The target is 4-carboxymuconolactone decarboxylase, a bacterial enzyme involved in breaking down aromatic compounds.

Target sequence: MTEDEAHATLRARGRQEMREILGAPFTEAHDAATTPFTAPVAALVEEMAYASLWTRPHLDRKQRSLITLAMLCALNHPEELRIHLVAALNNGCTADEIREVFTHAVAYCGFPSAIDALRMAEAVLKEEGKL

The site is mostly helical. It combines nonpolar residues (L22, P25, F26, A29, I83, V86) with polar and charged ones (E79, E80, R82, N90, E127, E128). The binder is a nanobody, numbered sequentially along its chain, and every change is made to it.

Starting nanobody: QVQLQESGGGLVQPGGSLRLSCAASGRLKSSHLASWFRQAPGKEREFVATALWSPSYTFYADSVQGRFTVSRDNAKNTVYLQMNSLKPEDTAVYYCAISRMVSDSSENAYWGQGTQVTVSS

The predicted pose of the binder on its target:
């Protein structure tokens, strides 16, 4: 197997994991929108995050979603947080579990970050019929 | 159950502009992807652009990057495609599609009936 073939295999696996975690429409739009300028980062997202990290043992997709929400809250990435809130529901996270992630974040990220994340979570949960 | 109606198509000269609209009968949620596709005669339907709920999250096919802008007005349940610097190869029927982000397939989207865009002298 050449190095190029190994990377292509990982990218294909990563796209499949993205379909399962984020959904087929998001993944297809992401793939269709990739340009020569954005391709290196898109490939790393597929190969590293989805093919190589989301597939690791000992934490399932639900647990990985809750961890991802906490990190995006702490680092203040609201656009990514919204995407991963939808993904967390798809991966079986409940409204109560999501609330508890951001409630816990008060102690470690401070009130402004946790409150912002809670407000976004409430909006997403209402839109999805989970509140 | 969402019904979609496209409008704004027509005949335009090369270099011209058109703005397509897609009115949705139901509420557009932040978990919805709002997409534009197009199909020229004898060709397969191809991706044009997608908008998530945020202006920061838009995706474009390479062939339209920099010329087309997708947007959505969630208060009006309407998706727009601003098409500038139109070329003859942009001639196609343009379709609006709304899908849930986490759907198993893009084919499970709600589709409009399409609006014709013709770019010729």
């Amino acid at each position: 197997m050449t190095e190029d073939e190994a990377h292509a295999t990982l990218r294909a696996r990563g796209r499949q994991e993205m379909r399962e975690i984020l959904g087929a429409p998001f993944t297809e739009a992401h793939d269709a929108a990739t340009t020569p300028f954005t391709a290196p980062v898109a490939a790393l997202v597929e190969e590293m995050a989805y093919a190589s990290l989301w597939t690791r043992p000992h934490l399932d997709r639900k647990q990985r979603s809750l961890i991802t929400l906490a990190m995006l809250c702490a680092l203040n990435h609201p656009e990514e947080l919204r995407i991963h809130l939808v993904a967390a529901l798809n991966n079986g996270c409940t409204a109560d579990e999501i609330r508890e992630v951001f409630t816990h974040a008060v102690a470690y990220c401070g009130f402004p970050s946790a409150i912002d994340a809670l407000r976004m979570a409430e909006a997403v949960l209402k839109e999805e019929g989970k509140l | 159950q969402v019904q979609l109606q496209e409008s704004g198509g027509g005949l335009v000269q090369p270099g011209g502009s058109l703005r397509l609209s897609c009115a949705a009968s139901g509420r557009l949620k932040s978990s919805h992807l709002a997409s534009w596709f197009r199909q020229a005669p004898g060709k397969e339907r191809e991706f044009v652009a997608t908008a998530l709920w945020s202006p920061s999250y838009t995706f474009y096919a390479d062939s339209v990057q920099g010329r087309f802008t997708v947007s959505r007005d969630n208060a009006k349940n309407t998706v727009y495609l601003q098409m500038n610097s139109l070329k003859p190869e942009d001639t196609a029927v343009y379709y609006c599609a709304i899908s849930r982000m986490v759907s198993d397939s893009s084919e499970n989207a709600y589709w409009g009936q399409g609006t014709q865009v013709t770019v010729s002298s």

All structures and binding effects here are predictions from computer-modelled interfaces, not measurements. Each mutant is built on and compared with the current lead, initially the starting nanobody.

## Mutant 1

P55→S in CDR2 and V102→S in CDR3 increase predicted affinity greatly, and both are carried forward. P55 has no stable contact, whereas serine rests against the target's E79 and R82. Position 102 trades packing on target N90 for backbone hydrogen bonds with G23 and A24. Either change could account for the gain.

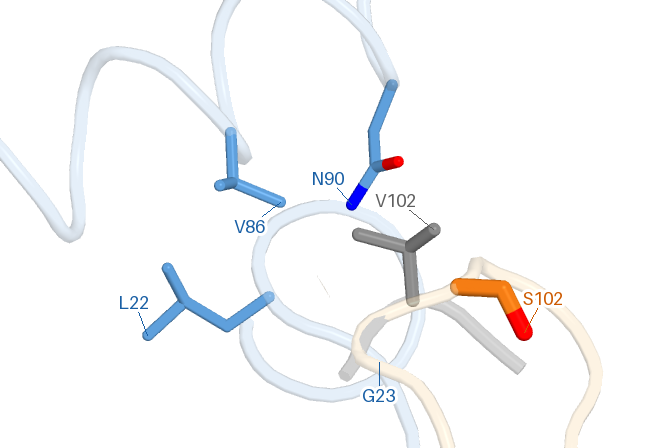
V102→S beside L22, G23, V86 and N90, with the old side chain gray, the new one orange and target residues blue. These views use one predicted model apiece and draw its polar contacts as dashes; a bond that most other predictions lack is treated as absent in the text.

## Mutant 2

With M101→F in CDR3, predicted affinity decreases sharply. Methionine lies against the target's L22, F26 and V86, and its backbone hydrogen-bonds to N90. The mutant has no reliable modelled placement, perhaps because a rigid ring cannot fit where a flexible chain does.

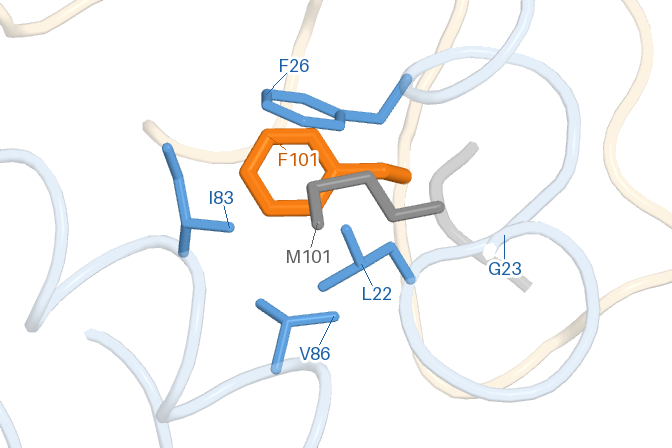
M101→F with target L22, G23, F26, I83 and V86.

## Mutant 3

The CDR2 pair S54→E and S55→Y is far inferior by the score. S54's backbone bond to target R82 disappears, as does S55's packing on E79 and R82. Neither larger replacement finds a lasting partner, and CDR1 loses contacts too.

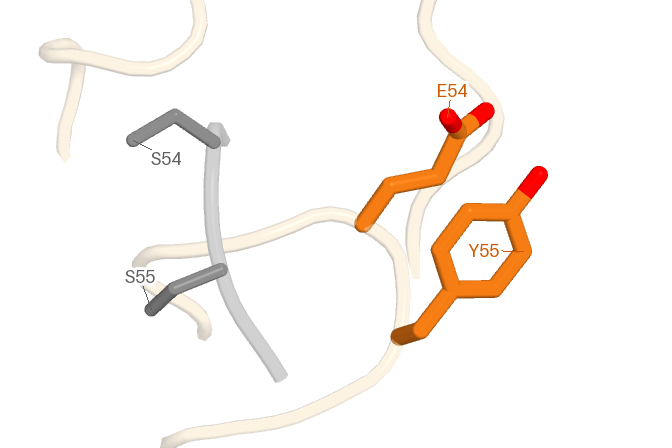
S54→E and S55→Y, with the old binder laid onto the new pose and no target residue near enough to draw.

## Mutant 4

Predicted affinity increases with S99→G and S103→N in CDR3, making this the current lead. Glycine gives up most of the contact with target P25. Position 103, previously against target E20, now packs on N90 and hydrogen-bonds to its backbone. The amide's longer reach may help, though its effect cannot be separated from glycine's.

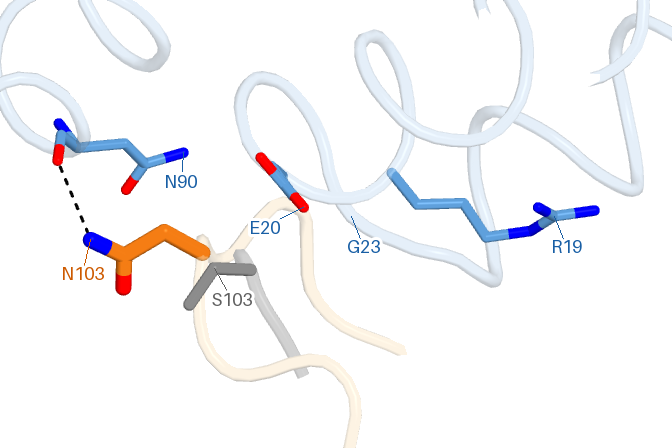
S103→N with target R19, E20, G23 and N90.

## Mutant 5

Combining S31→T in CDR1 with S102→N in CDR3 brings a large decrease in predicted affinity. In the current lead, S31 touches target V86 and hydrogen-bonds to E128 through both backbone and side chain, while S102 now only grazes the target. The mutant's placement is uncertain, so contacts cannot identify the cause.

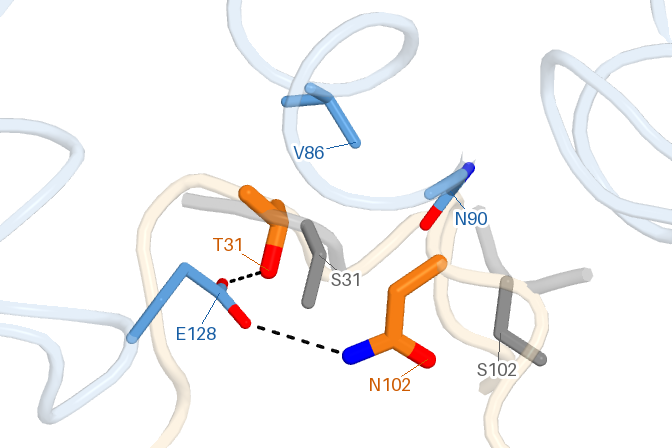
S31→T and S102→N with target V86, N90 and E128.

## Mutant 6

Y57→R in CDR2 is superior by the score and joins the current lead. Tyrosine packs on the target's E79, E80 and I83 and hydrogen-bonds to E80. Arginine keeps the I83 contact and forms a salt bridge with E80, while binder L33 regains contact with target F26. A positive charge probably suits this acidic patch.

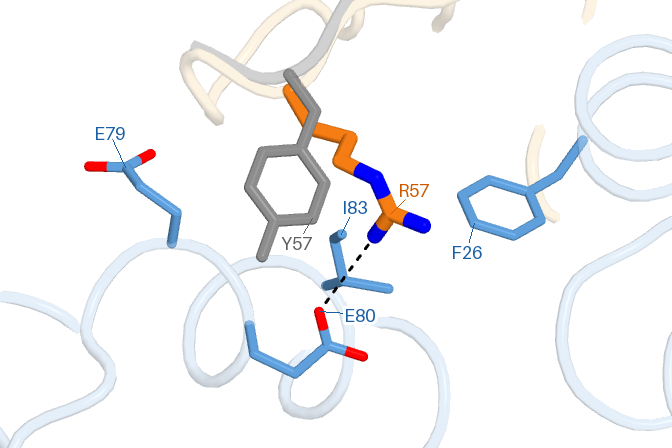
Y57→R with target F26, E79, E80 and I83.

## Mutant 7

For S55→K in CDR2 with N103→L in CDR3, predicted affinity decreases steeply. By now S55 hydrogen-bonds to the backbone and side chain of target E79, and N103 to the backbone of target N90. Leucine's side chain cannot hydrogen-bond and lysine may be too long, but no dependable pose emerges to test either idea.

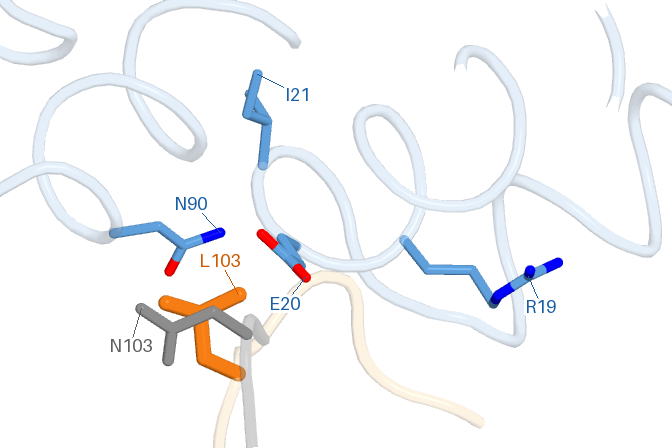
N103→L with target R19, E20, I21 and N90.

## Mutant 8

On its own, S55→G decreases predicted affinity. Glycine loses serine's bonds to target E79 and its packing on R82. Neighbouring binder S56 also loses its E79 bonds, shifting onto R82. The S55 hydroxyl appears to help hold this part of CDR2 in place.

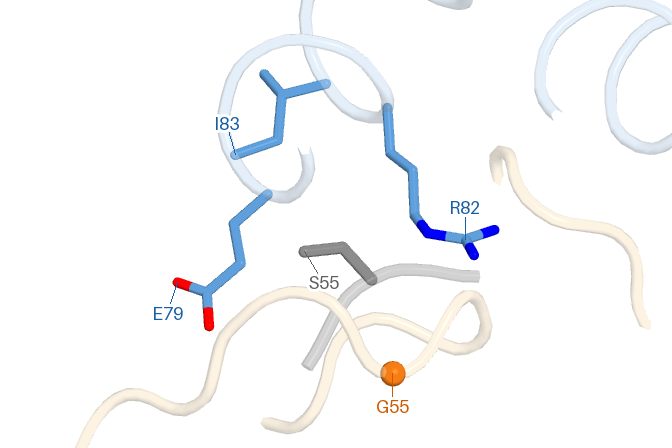
S55→G with target E79, R82 and I83.

## Mutant 9

R100→D and S102→V, both in CDR3, are together inferior by the score. Aspartate forfeits arginine's salt bridge to target E128, and valine, like serine, makes only marginal contact. Binder K29 picks up a bridge to E128, but N103 loses its bond to target N90. The charge reversal is a plausible cause, though it is not tested alone.

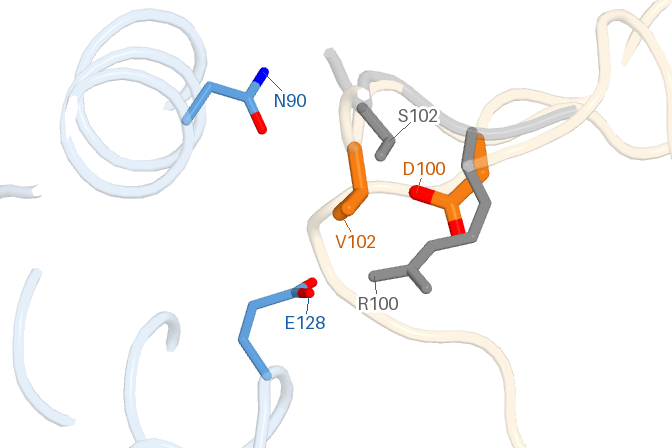
R100→D and S102→V with target N90 and E128.

## Mutant 10

Predicted affinity decreases greatly when S55→P in CDR2 accompanies S102→Y in CDR3. Proline loses serine's hold on target E79 and R82, and binder S56 loses its backbone bond to E79. Tyrosine packs on target V86 and N90, more contact than serine makes, yet this does not rescue the pair.

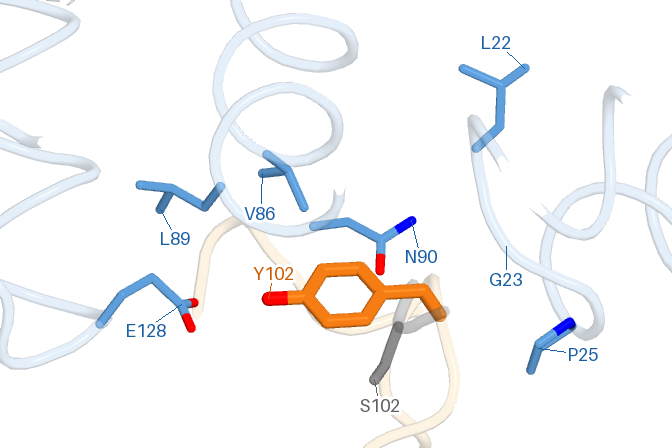
S102→Y with target L22, G23, P25, V86, L89, N90 and E128.

## Mutant 11

S56→D in CDR2 leaves predicted affinity essentially unchanged, and the current lead stays. Aspartate keeps the packing and backbone bond to target E79, but replaces serine's side-chain bond with a nearby like charge. The tolerance suggests that the backbone matters more here than the side chain.

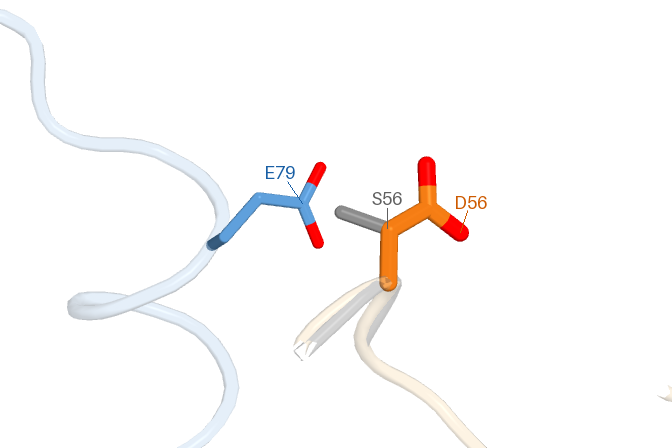
S56→D with target E79.

## Mutant 12

The single CDR3 change S102→F is inferior by the score. The ring packs on target V86, where serine only skims the surrounding surface, but binder S55 loses its bond to the backbone of target E79. Added bulk may nudge the nanobody out of position.

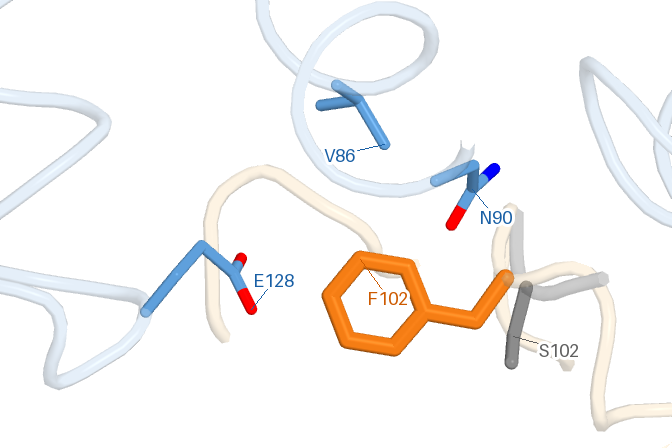
S102→F with target V86, N90 and E128.

## Mutant 13

With F59→S in CDR2 and N108→W in CDR3, predicted affinity decreases. Phenylalanine covers the target's F26, A29, H30 and A33, while serine hardly reaches A33. Tryptophan turns a faint contact with target P25 into firm packing and hydrogen-bonds to E28. Losing the ring at 59 probably outweighs these gains.

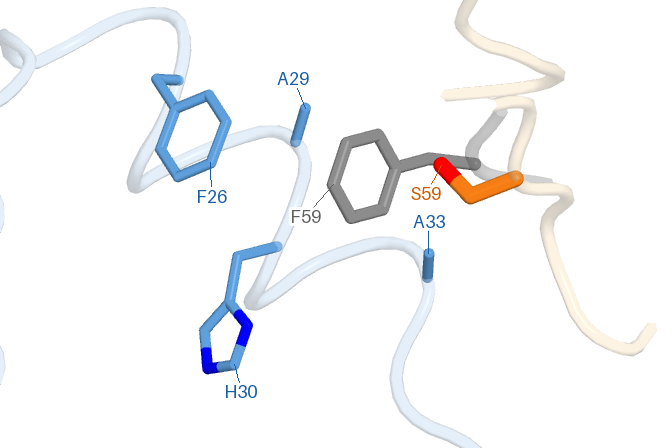
F59→S with target F26, A29, H30 and A33.

## Mutant 14

M101→W in CDR3 proves far inferior by the score. Tryptophan touches the same target residues as methionine (L22, F26, I83 and V86) but loses the backbone bond to N90. Binder S30, S31 and S55 also shed contacts. As with phenylalanine, a ring seems a poor fit here despite being hydrophobic.

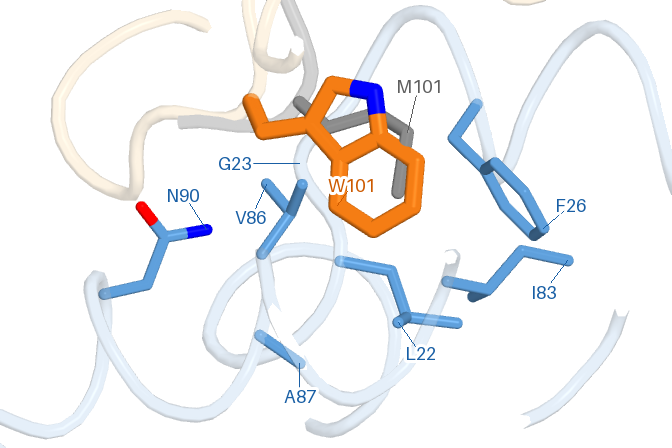
M101→W with target L22, G23, F26, I83, V86, A87 and N90.

## Mutant 15

A large decrease in predicted affinity follows S31→R in CDR1 with F59→V in CDR2. Arginine exchanges serine's hydrogen bonds to target E128 for a salt bridge and a bond to N90, while binder K29 and S30 lose contacts with E128. Valine retains only target A33 from phenylalanine's broad footprint. Crowding in CDR1 and lost packing may both contribute.

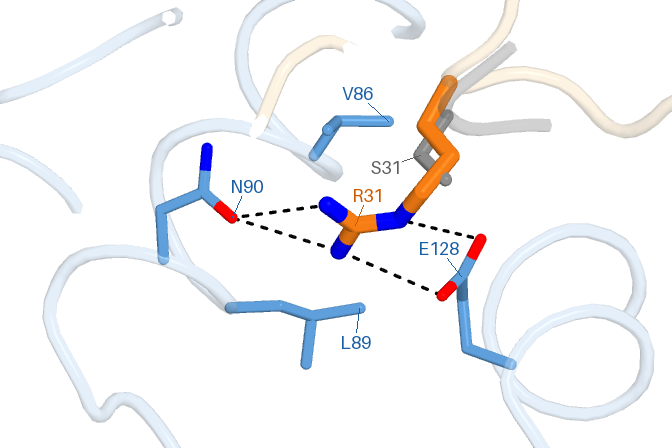
S31→R with target V86, L89, N90 and E128.

## Mutant 16

Pairing L33→Y in CDR1 with R57→H in CDR2 decreases predicted affinity sharply. Leucine sits on the target's P25 and F26, and arginine bridges to E80. Tyrosine is bulkier, and histidine is shorter and mostly uncharged. Either could disrupt the fit, but the modelled complex is too uncertain to tell.

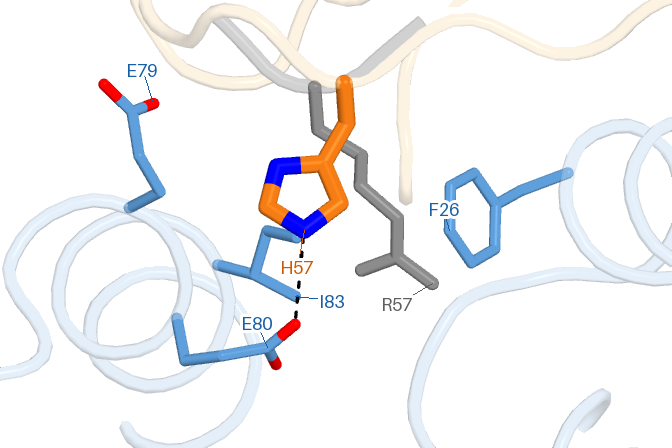
R57→H with target F26, E79, E80 and I83.

## Mutant 17

The adjacent CDR1 changes K29→H and S30→R are far inferior by the score. K29 lies along target E127 and E128, and S30 hydrogen-bonds to both while touching V124. The mutant has no trustworthy pose. Arginine's charge suits glutamates, but it may be too large for serine's close fit.

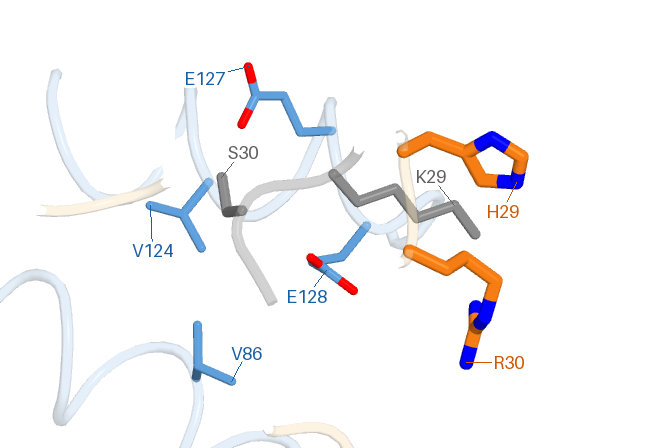
K29→H and S30→R, laid onto the earlier design's pose, with target V86, V124, E127 and E128.

## Mutant 18

S30→N in CDR1 and L52→P in CDR2 together decrease predicted affinity greatly. The changes replace the serine bonded to target E127 and E128 and the leucine resting on F26 and I83. Proline could distort CDR2 and asparagine could crowd CDR1, but with no reliable pose both remain conjecture.

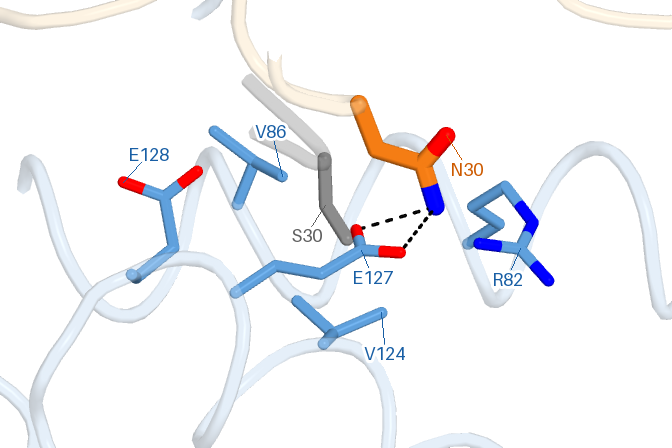
S30→N with target R82, V86, V124, E127 and E128.

## What this target wants

Mutant 6 is the best design overall, carrying P55→S, Y57→R, S99→G, V102→S and S103→N. It is far superior to the start by the score, and its interface is predicted with confidence.

Final nanobody: QVQLQESGGGLVQPGGSLRLSCAASGRLKSSHLASWFRQAPGKEREFVATALWSSSRTFYADSVQGRFTVSRDNAKNTVYLQMNSLKPEDTAVYYCAIGRMSNDSSENAYWGQGTQVTVSS

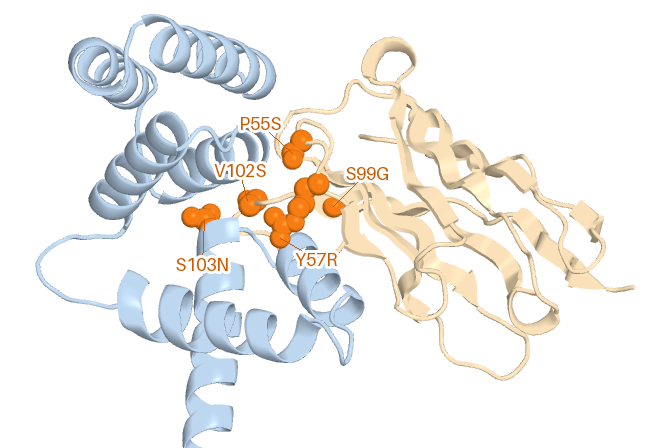
The final complex, with the target pale blue, the binder pale orange and side chains that differ from the start as orange spheres.

The predictions favor a hydrophobic centre in which binder L33, L52, F59 and M101 surround the target's F26. Flexible methionine is preferred at 101, and an aromatic ring appears useful at 59.

Around that centre, they favor a small hydroxyl at binder position 55 for target E79, arginine at 57 for E80, and a small residue at 102. Position 56 tolerates aspartate. Evidence from paired changes alone also supports keeping serines at 30 and 31 against the target's E127–E128 stretch, arginine at 100 for E128, and glycine at 99 with asparagine at 103, which reaches N90.

The predictions argue against rings at 101 or 102, removing the hydroxyl at 55 and, less certainly, enlarging the CDR1 serines or shrinking F59. A new contact seems to offer little here when it costs existing ones elsewhere.